The surface this binder covers combines an exposed helix, lined mostly with small side chains, with neighbouring strands and loops that carry aromatic rings and a few charges. It belongs to a RimJ/RimL family protein N-acetyltransferase from Microbacteriaceae.

The target sequence: MAYPLITERLSIAPLAGADAAAFARYRQEPGVALYQSWSADFSEAAALSIVAGQPAGDLPGPGQWLQLGVHFRNGGRLLGDVAVHRLSEQPDTFELGVTFAGEHQGRGYATESMLALLGFLFDVHGAHRVLAHCDARNGAVAAVLRKAGLQQESRQVEADWFKGEWTTLDTYALLGREWPRGAARG

The starting design, a 64-residue minibinder: MEEIAAGDSVERDGYQYTLVRDGDRYVVFAVPSDSRDREPKEVPAVLRDVREVNGVLVFIIEIL

This is the structural model for those sequences.
Amino acid sequence: MAYPLITERLSIAPLAGADAAAFARYRQEPGVALYQSWSADFSEAAALSIVAGQPAGDLPGPGQWLQLGVHFRNGGRLLGDVAVHRLSEQPDTFELGVTFAGEHQGRGYATESMLALLGFLFDVHGAHRVLAHCDARNGAVAAVLRKAGLQQESRQVEADWFKGEWTTLDTYALLGREWPRGAARG
Amino acid sequence: MEEIAAGDSVERDGYQYTLVRDGDRYVVFAVPSDSRDREPKEVPAVLRDVREVNGVLVFIIEIL
């Protein structure tokens, strides 16, 4: 098993049952839920269902999601999570999502986590393409994606009916051949 | 009818179902497999039987 992924400050590994209470707690923050697919009444039982539904192994299977918890390197509290989705229709293509508790935002943790995941996907697993979607109004996530090296490929103006309104959806992506190492040597 | 161990999942008809203990009861959550809406939703289900397989309880659940 390749987990945990260790960075300068962080330890990243599949979300576990012990994380469920903290995971549910920050998902309940209205500011955290604003642009995300869940509602602020997200329960600990729902968090445990995500843990129970996690695929085994280092990567999700086609169409599956793997939820990774982000902790301080020294075994501290859960700070946030990264979701990894393997697309079912396109080989070696992954979508990433990031969510951090409000008190842990603005500290570079999301960017640090993204860079670790890109290294894992491109350098270790030879991914072809990584993408992420964000609401065009979500400047914080867009900044994280750009700092991680993803480039905006599209903007679909008012094309996404989301939480009772028409929203603009931006797509960011990075190809394996564009990753700095090109070291997807195998 | 689905067979699910507690804390485990099964995929059927475009949904992933998980069985979770919530206090003193078991509940079933569903997530569409191919949707951007990944919030698990509790679904009504009926427990039809329970078996023990290799020391693990397996629940026979009818999703309503």
């Amino acid at each position: 098993m390749a987990y945990p992924l260790i960075t300068e400050r962080l330890s990243i590994a599949p979300l576990a049952g012990a994380d469920a209470a903290a995971f549910a707690r920050y998902r309940q923050e209205p500011g955290v839920a604003l642009y995300q697919s869940w509602s602020a009444d997200f329960s600990e039982a729902a968090a445990l269902s995500i843990v129970a539904g996690q695929p085994a192994g280092d990567l999700p299977g086609p169409g599956q999601w793997l939820q990774l918890g982000v902790h301080f390197r020294n075994g501290g509290r859960l700070l946030g999570d990264v979701a990894v989705h393997r697309l079912s229709e396109q080989p070696d293509t992954f979508e990433l999502g990031v969510t951090f508790a409000g008190e842990h935002q603005g500290r570079g943790y999301a960017t640090e986590s993204m860079l670790a995941l890109l290294g894992f996907l491109f350098d270790v697993h030879g991914a072809h393409r990584v993408l992420a979607h964000c609401d065009a109004r979500n400047g914080a996530v867009a900044a994280v994606l750009r700092k991680a090296g993803l480039q905006q490929e599209s903007r679909q103006v008012e094309a996404d009916w989301f939480k009772g309104e028409w929203t603009t959806l931006d797509t960011y992506a990075l190809l394996g051949r564009e990753w700095p190492r090109g070291a997807a040597r195998g | 009818m689905e067979e699910i161990a507690a804390g485990d999942s099964v995929e059927r008809d475009g949904y992933q179902y998980t069985l979770v203990r919530d206090g003193d009861r078991y509940v079933v959550f569903a997530v569409p497999s191919d949707s951007r809406d990944r919030e698990p939703k509790e679904v009504p289900a009926v427990l039809r039987d329970v078996r023990e397989v290799n020391g693990v309880l397996v629940f026979i659940i009818e999703i309503l």

Every structure here is computed, and every effect on binding is a prediction model's judgement of the interface, with nothing measured.

At the start, the binder's third and fourth strands lay Q16, T18, V20, D22 and F29 along the target helix, from A45 to G53. A binder loop containing R36 through P40 reaches toward the target's W38, W65 and D160. Each variant makes one or more swaps in the template, meaning the best design so far.

The first variant combines S9->T, R38->F and E39->W. Binder S9 grazes target A52 and G53. In the loop, R38 rests on target W65 and hydrogen bonds to Q67, but sits near the like charge of R27, while E39 lies against target W38 and F42 and hydrogen bonds to S39. Relative to the template, the predicted interaction is weaker, and the swaps are dropped. The model cannot place this variant reliably. Trading two polar loop residues for large rings may be too much, but the swaps cannot be judged separately.

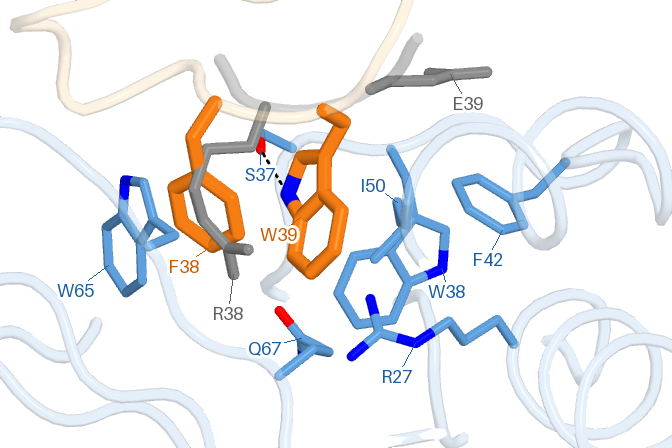
E39->W and R38->F near target R27, W38, F42 and W65, with old side chains gray, new ones orange and target residues blue. In every panel, a dashed line is a polar contact in that particular model; some don't hold up in repeat predictions, and the text doesn't count them.

R21->T changes a third-strand residue that only brushes target L48. With the template as the baseline, it lowers predicted affinity and is not kept. No dependable bound position emerges, which so slight a contact does not explain.

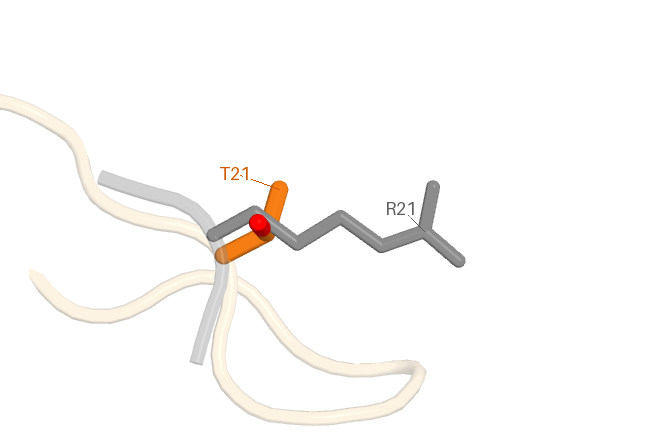
R21->T laid onto the earlier design's pose, with no target residue close enough to draw.

Next come F29->K, R36->Y and E39->L. Binder F29 covers target A45, A46 and S49, R36 forms a salt bridge with target D160, and E39 lies against target W38 and F42. Given these swaps, the model expects diminished binding, so the template stands. The placement is again uncertain. Losing both a ring on the helix and a charge pair is a plausible cause.

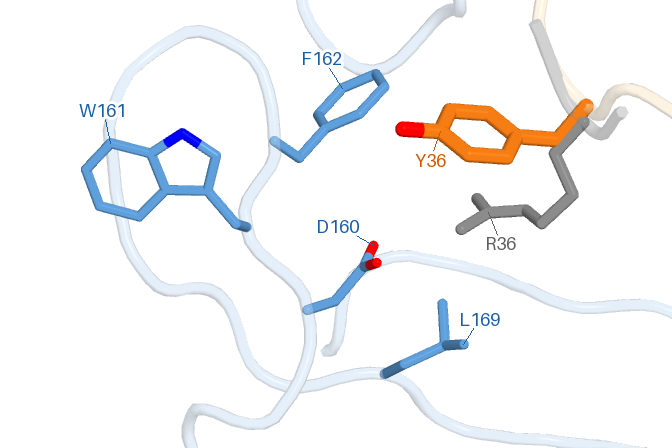
R36->Y laid onto the earlier design's pose, near target D160, W161, F162 and L169.

R38->P, on its own, replaces the arginine that touches target W65 and Q67 and lies close to R27. The swap seems to enhance predicted affinity, and it enters the template. Proline keeps the contact with W65 and gives up the hydrogen bond. It probably helps by removing a repulsive charge and stiffening the loop. Binder E39 also loses an unfavorable approach to target D41.

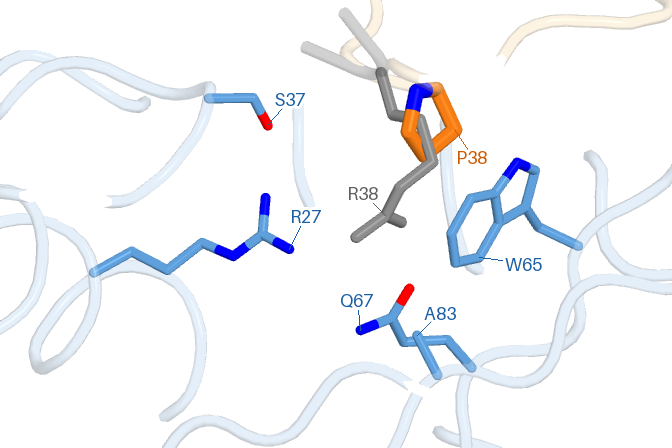
R38->P with target R27, S37, W65 and Q67.

E11->D shortens a second-strand residue at the edge of target Q64, and D37->R reverses the charge of a loop residue that skims target S37. With this pair, the modelled binder grips the target better, and both carry forward. D11 makes no consistent contact here, but R37 lies along target S37 and F162 and forms a salt bridge with D160. A second arginine at that acid is the likelier explanation, although neither swap is tested alone.

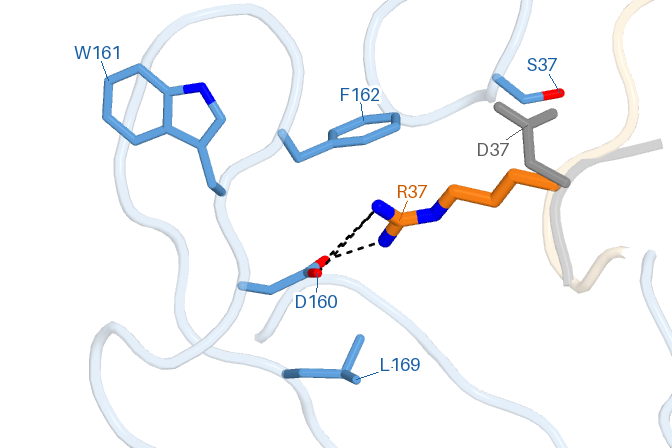
D37->R with target S37, D160, W161 and F162.

Another variant joins G7->A, R36->D and E39->I. Binder G7, on the second strand, is just within reach of target A52. R36 leans on target H133 and pairs with D160, and E39 now only grazes target S37. The predicted interaction is much weaker than the template's, and the variant is set aside. I39 settles against target S37 and W38, and A7 adds nothing, while D36 loses the salt bridge and only brushes target W65 and H85. An acid is probably a poor partner for D160, though the other swaps may share the cost.

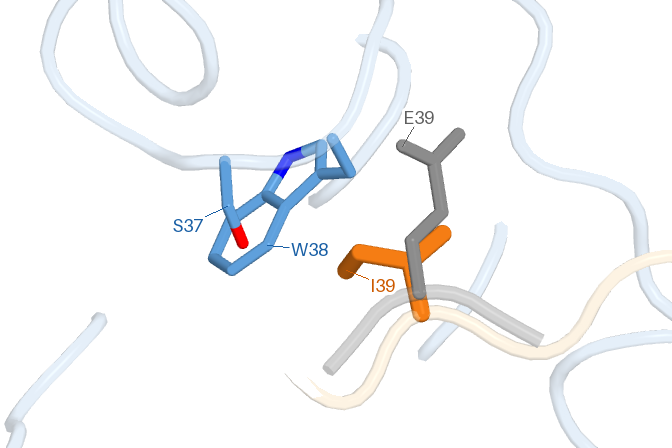
E39->I with target S37 and W38.

V20->L lengthens a strand residue that sits on target L48 and S49. It sharply lowers predicted affinity, so valine stays. Leucine touches the same residues, but binder T18 loses target A52 and binder D22 loses target A45. The longer side chain may prop the sheet away from the helix.

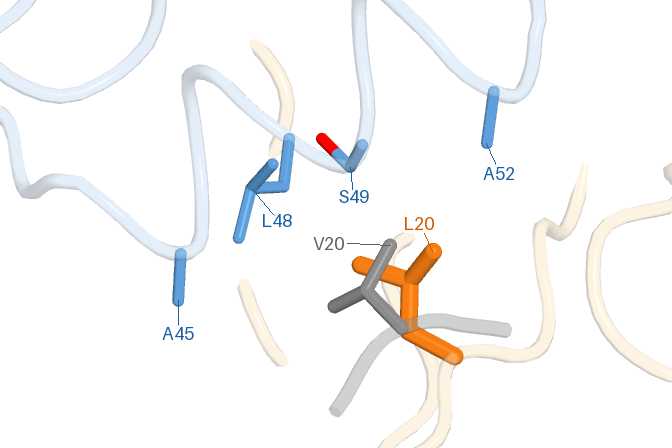
V20->L with target A45, L48, S49 and A52.

G7->R comes with two reversions, R37->D and P38->R. Binder G7 borders target A52, R37 engages target S37, F162 and D160, and P38 rests on target W65. The model expects greatly diminished binding, and none of the swaps is kept. R7 remains marginal and R38 still meets W65, but D37 gives up both F162 and the salt bridge. This fits the earlier gains in the loop, although the change at position 7 could matter as well.

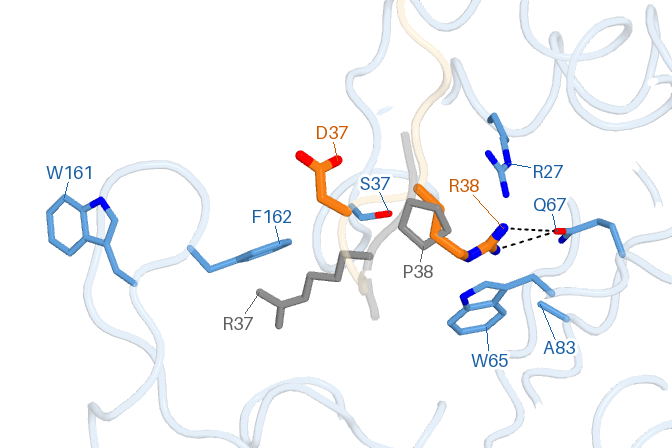
P38->R and R37->D with target R27, S37, W65 and F162.

V31->R alters a fourth-strand residue with no consistent target contact. It appears to enhance predicted affinity and joins the template. The arginine reaches target I50 and hydrogen bonds to Q67, while binder D34 gains a backbone hydrogen bond with target G63. Arginine likely suits this gap because its stem can lie on a nonpolar residue while its tip finds the polar partner that R38 once had.

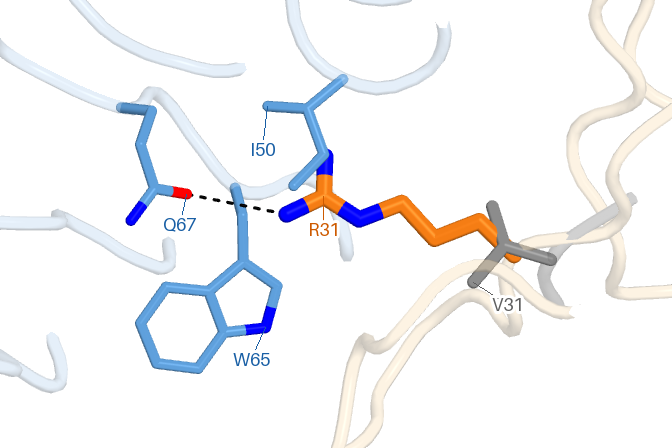
V31->R with target I50, W65 and Q67.

T18->V, R36->V and R37->H arrive together. Binder T18 sits on target S49 and A52, and both arginines pair with target D160, R36 also touching H133 and L169, and R37 touching S37 and F162. The modelled grip is far worse, and the template is unchanged. V18 and H37 keep their predecessors' packing, but V36 is almost out of contact, both salt bridges vanish, and binder R31 loses its partners. Leaving D160 unpaired is the most evident suspect.

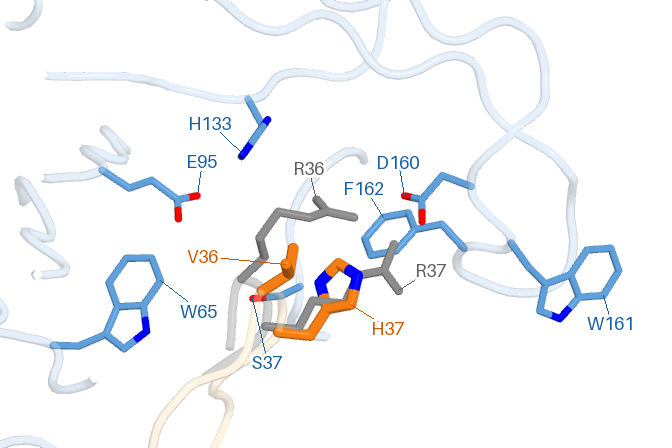
R37->H and R36->V with target S37, H133, D160 and F162.

F29->W enlarges the ring over target A45, A46 and S49. It is paired with E39->W, replacing a glutamate that now forms a salt bridge with target R27, hydrogen bonds to S37 and lies against W38. Relative to the template, the predicted interaction is much weaker, and both are discarded. The model finds no convincing placement, perhaps because of crowding, the lost charge pair, or both.

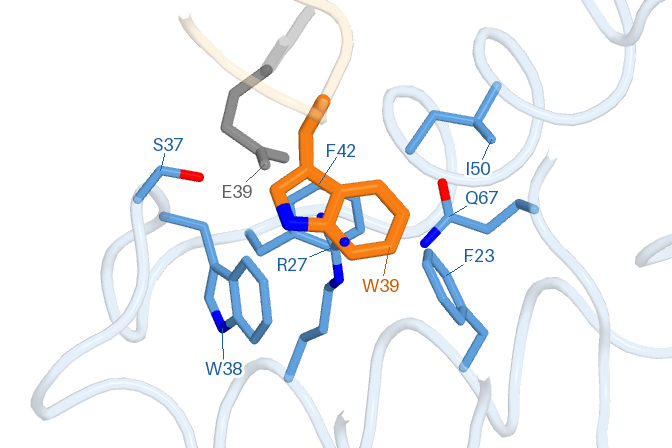
E39->W laid onto the earlier design's pose, near target R27, S37, W38 and F42.

T18->S removes a methyl group from the residue on target S49 and A52. Predicted affinity stays about at baseline, and the template keeps threonine. Serine loses A52 but still touches S49 and hydrogen bonds to its backbone, which may be an even trade.

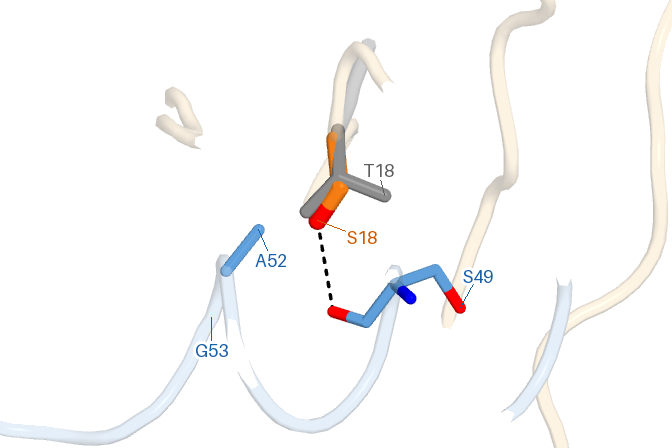
T18->S with target S49, A52 and G53.

T18->S returns alongside S9->A and A45->V. Binder T18 contacts the helix as before, S9 skims target A52 and G53, and the binder's own A45, on its fifth strand, has no regular target contact. The model expects improved binding, and all three carry forward. S18 again hydrogen bonds to the backbone of target S49, A9 stays peripheral and V45 finds no partner. Since T18->S alone is neutral, the gain presumably involves the other swaps, but the contacts do not explain it.

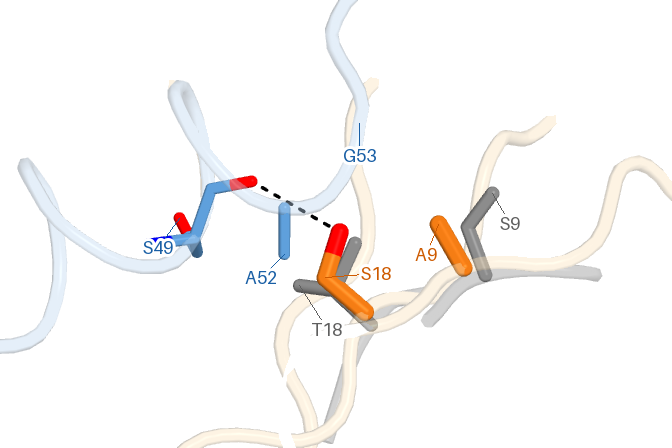
T18->S and S9->A with target S49, A52 and G53.

E2->L changes a first-strand residue with no lasting target contact, and S33->L a loop residue that just reaches target G63. Together they seem to enhance predicted affinity and are adopted. L2 still has no partner, whereas L33 lies against target G63 and Q64, and binder D34 gains a hydrogen bond to the backbone of target S88. Leucine plausibly covers surface that serine leaves open, though a contribution from L2 cannot be excluded.

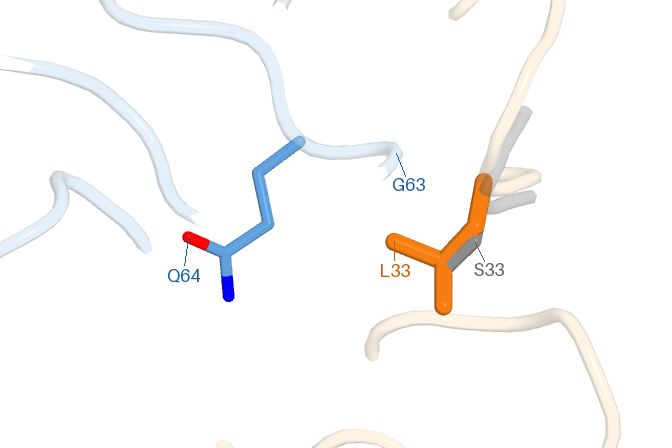
S33->L with target G63 and Q64.

V20->F puts a ring in place of the valine on target L48 and S49. The modelled binder grips worse, so valine remains. Phenylalanine adds target A45, but binder S18 and D22 lose their packing against the helix. As with leucine, extra bulk here seems to cost the neighbours their fit.

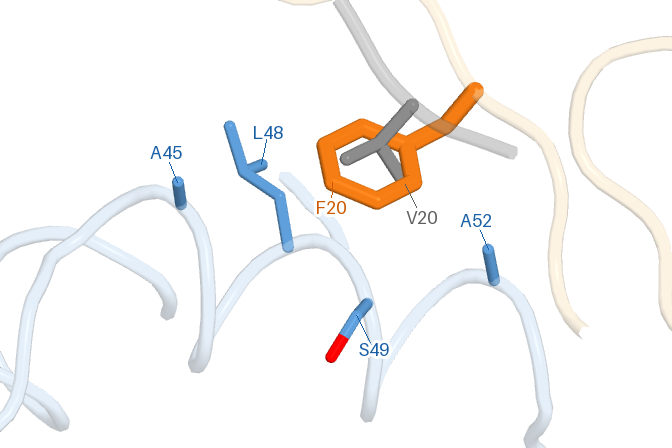
V20->F with target A45, L48, S49 and A52.

G7->M, alone, adds a side chain at the fringe of target A52. It makes the predicted interaction much weaker and is dropped. Methionine still only grazes A52, and binder D22 loses target A45. These contacts hardly account for so large a fall. Glycine may permit a backbone shape the binder needs, which would fit the poor showing of the variants with alanine and arginine here.

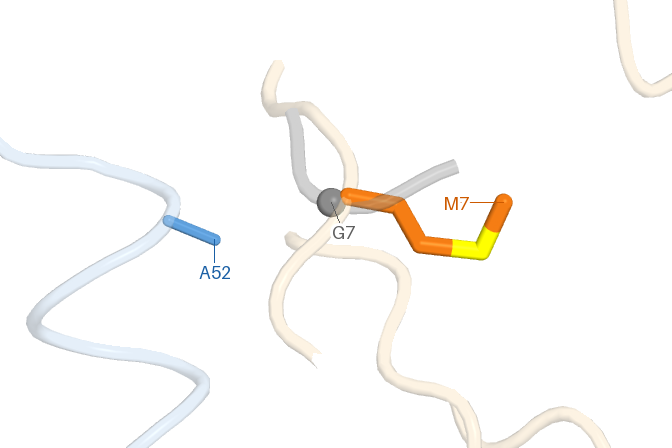
G7->M with target A52.

S18->D adds a charge against target S49, and R37->Q removes one from the residue that touches target S37 and F162 and pairs with D160. Predicted affinity falls far below baseline, and the template stands. D18 hydrogen bonds to target S49 and the backbone of G53, and Q37 keeps its packing, but the salt bridge goes and binder L33 loses its contacts. The new hydrogen bonds probably cannot repay those losses and the cost of holding an acid against an uncharged stretch of helix.

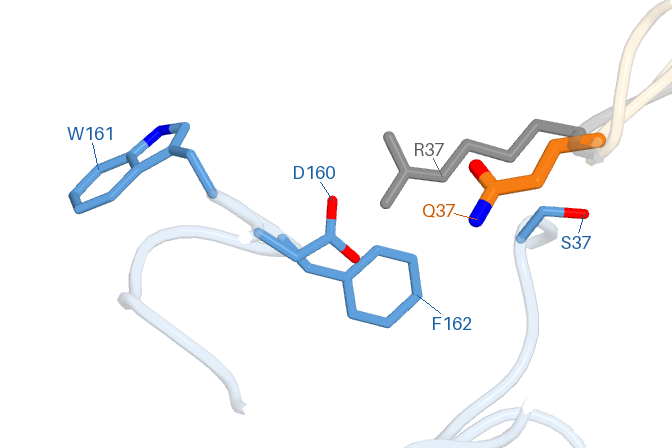
R37->Q with target S37, D160, W161 and F162.

S35->D and P40->V both change the loop. Binder S35 hydrogen bonds through its backbone to target W65, and P40 nestles among target F42, A46 and I50. The model expects diminished binding, and neither is kept. D35 retains the backbone bond, but V40 loses F42, and binder E39 loses its salt bridge to target R27 and its hydrogen bond to S37. Proline may hold this end of the loop in position, though the added acid could also be responsible.

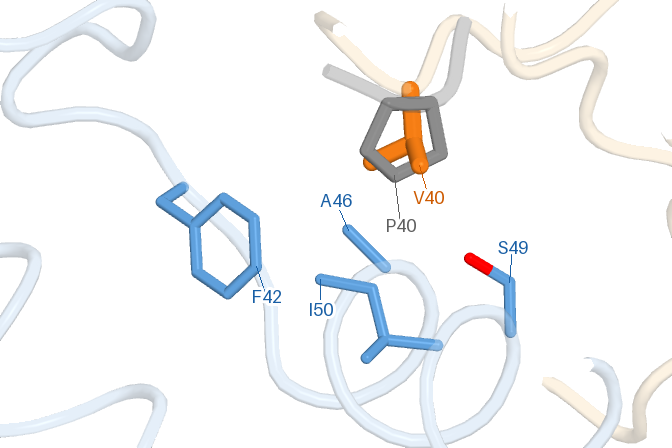
P40->V with target F42, A46, S49 and I50.

The best design overall is the template carrying E2->L, S9->A, E11->D, T18->S, V31->R, S33->L, D37->R, R38->P and A45->V. It is predicted to bind far better than the starting design, and the model is confident in its interface.

Its sequence: MLEIAAGDAVDRDGYQYSLVRDGDRYVVFARPLDSRRPEPKEVPVVLRDVREVNGVLVFIIEIL

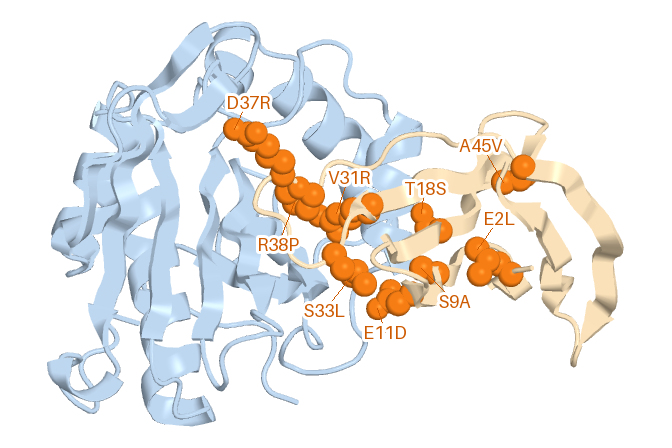
The final complex, with the target pale blue, the binder pale orange and side chains that differ from the start as orange spheres.

Against the target helix, the predictions favor a close fit: serine or threonine at binder position 18 and valine at 20, with Q16, D22 and F29 covering the rest of the stretch from target A45 to G53. They favor a long side chain with a polar tip, arginine, at binder 31 to span target I50 and Q67. The best design also places leucine at 33 against target G63 and Q64, beside backbone hydrogen bonds from binder D34 and S35.

In the loop, the predictions favor matched charges, with arginines at binder 36 and 37 for target D160 and glutamate at 39 for target R27. Prolines at binder 38 and 40 sit against target W65 and F42, respectively. Much of this loop evidence comes from combined swaps, so it supports the arrangement more firmly than any one residue. The clearest changes to avoid are extra bulk at binder 20, replacing G7, shortening R21 to threonine and keeping arginine at 38, near target R27. Every variant that gives up a salt bridge to target D160 is also predicted to bind less well.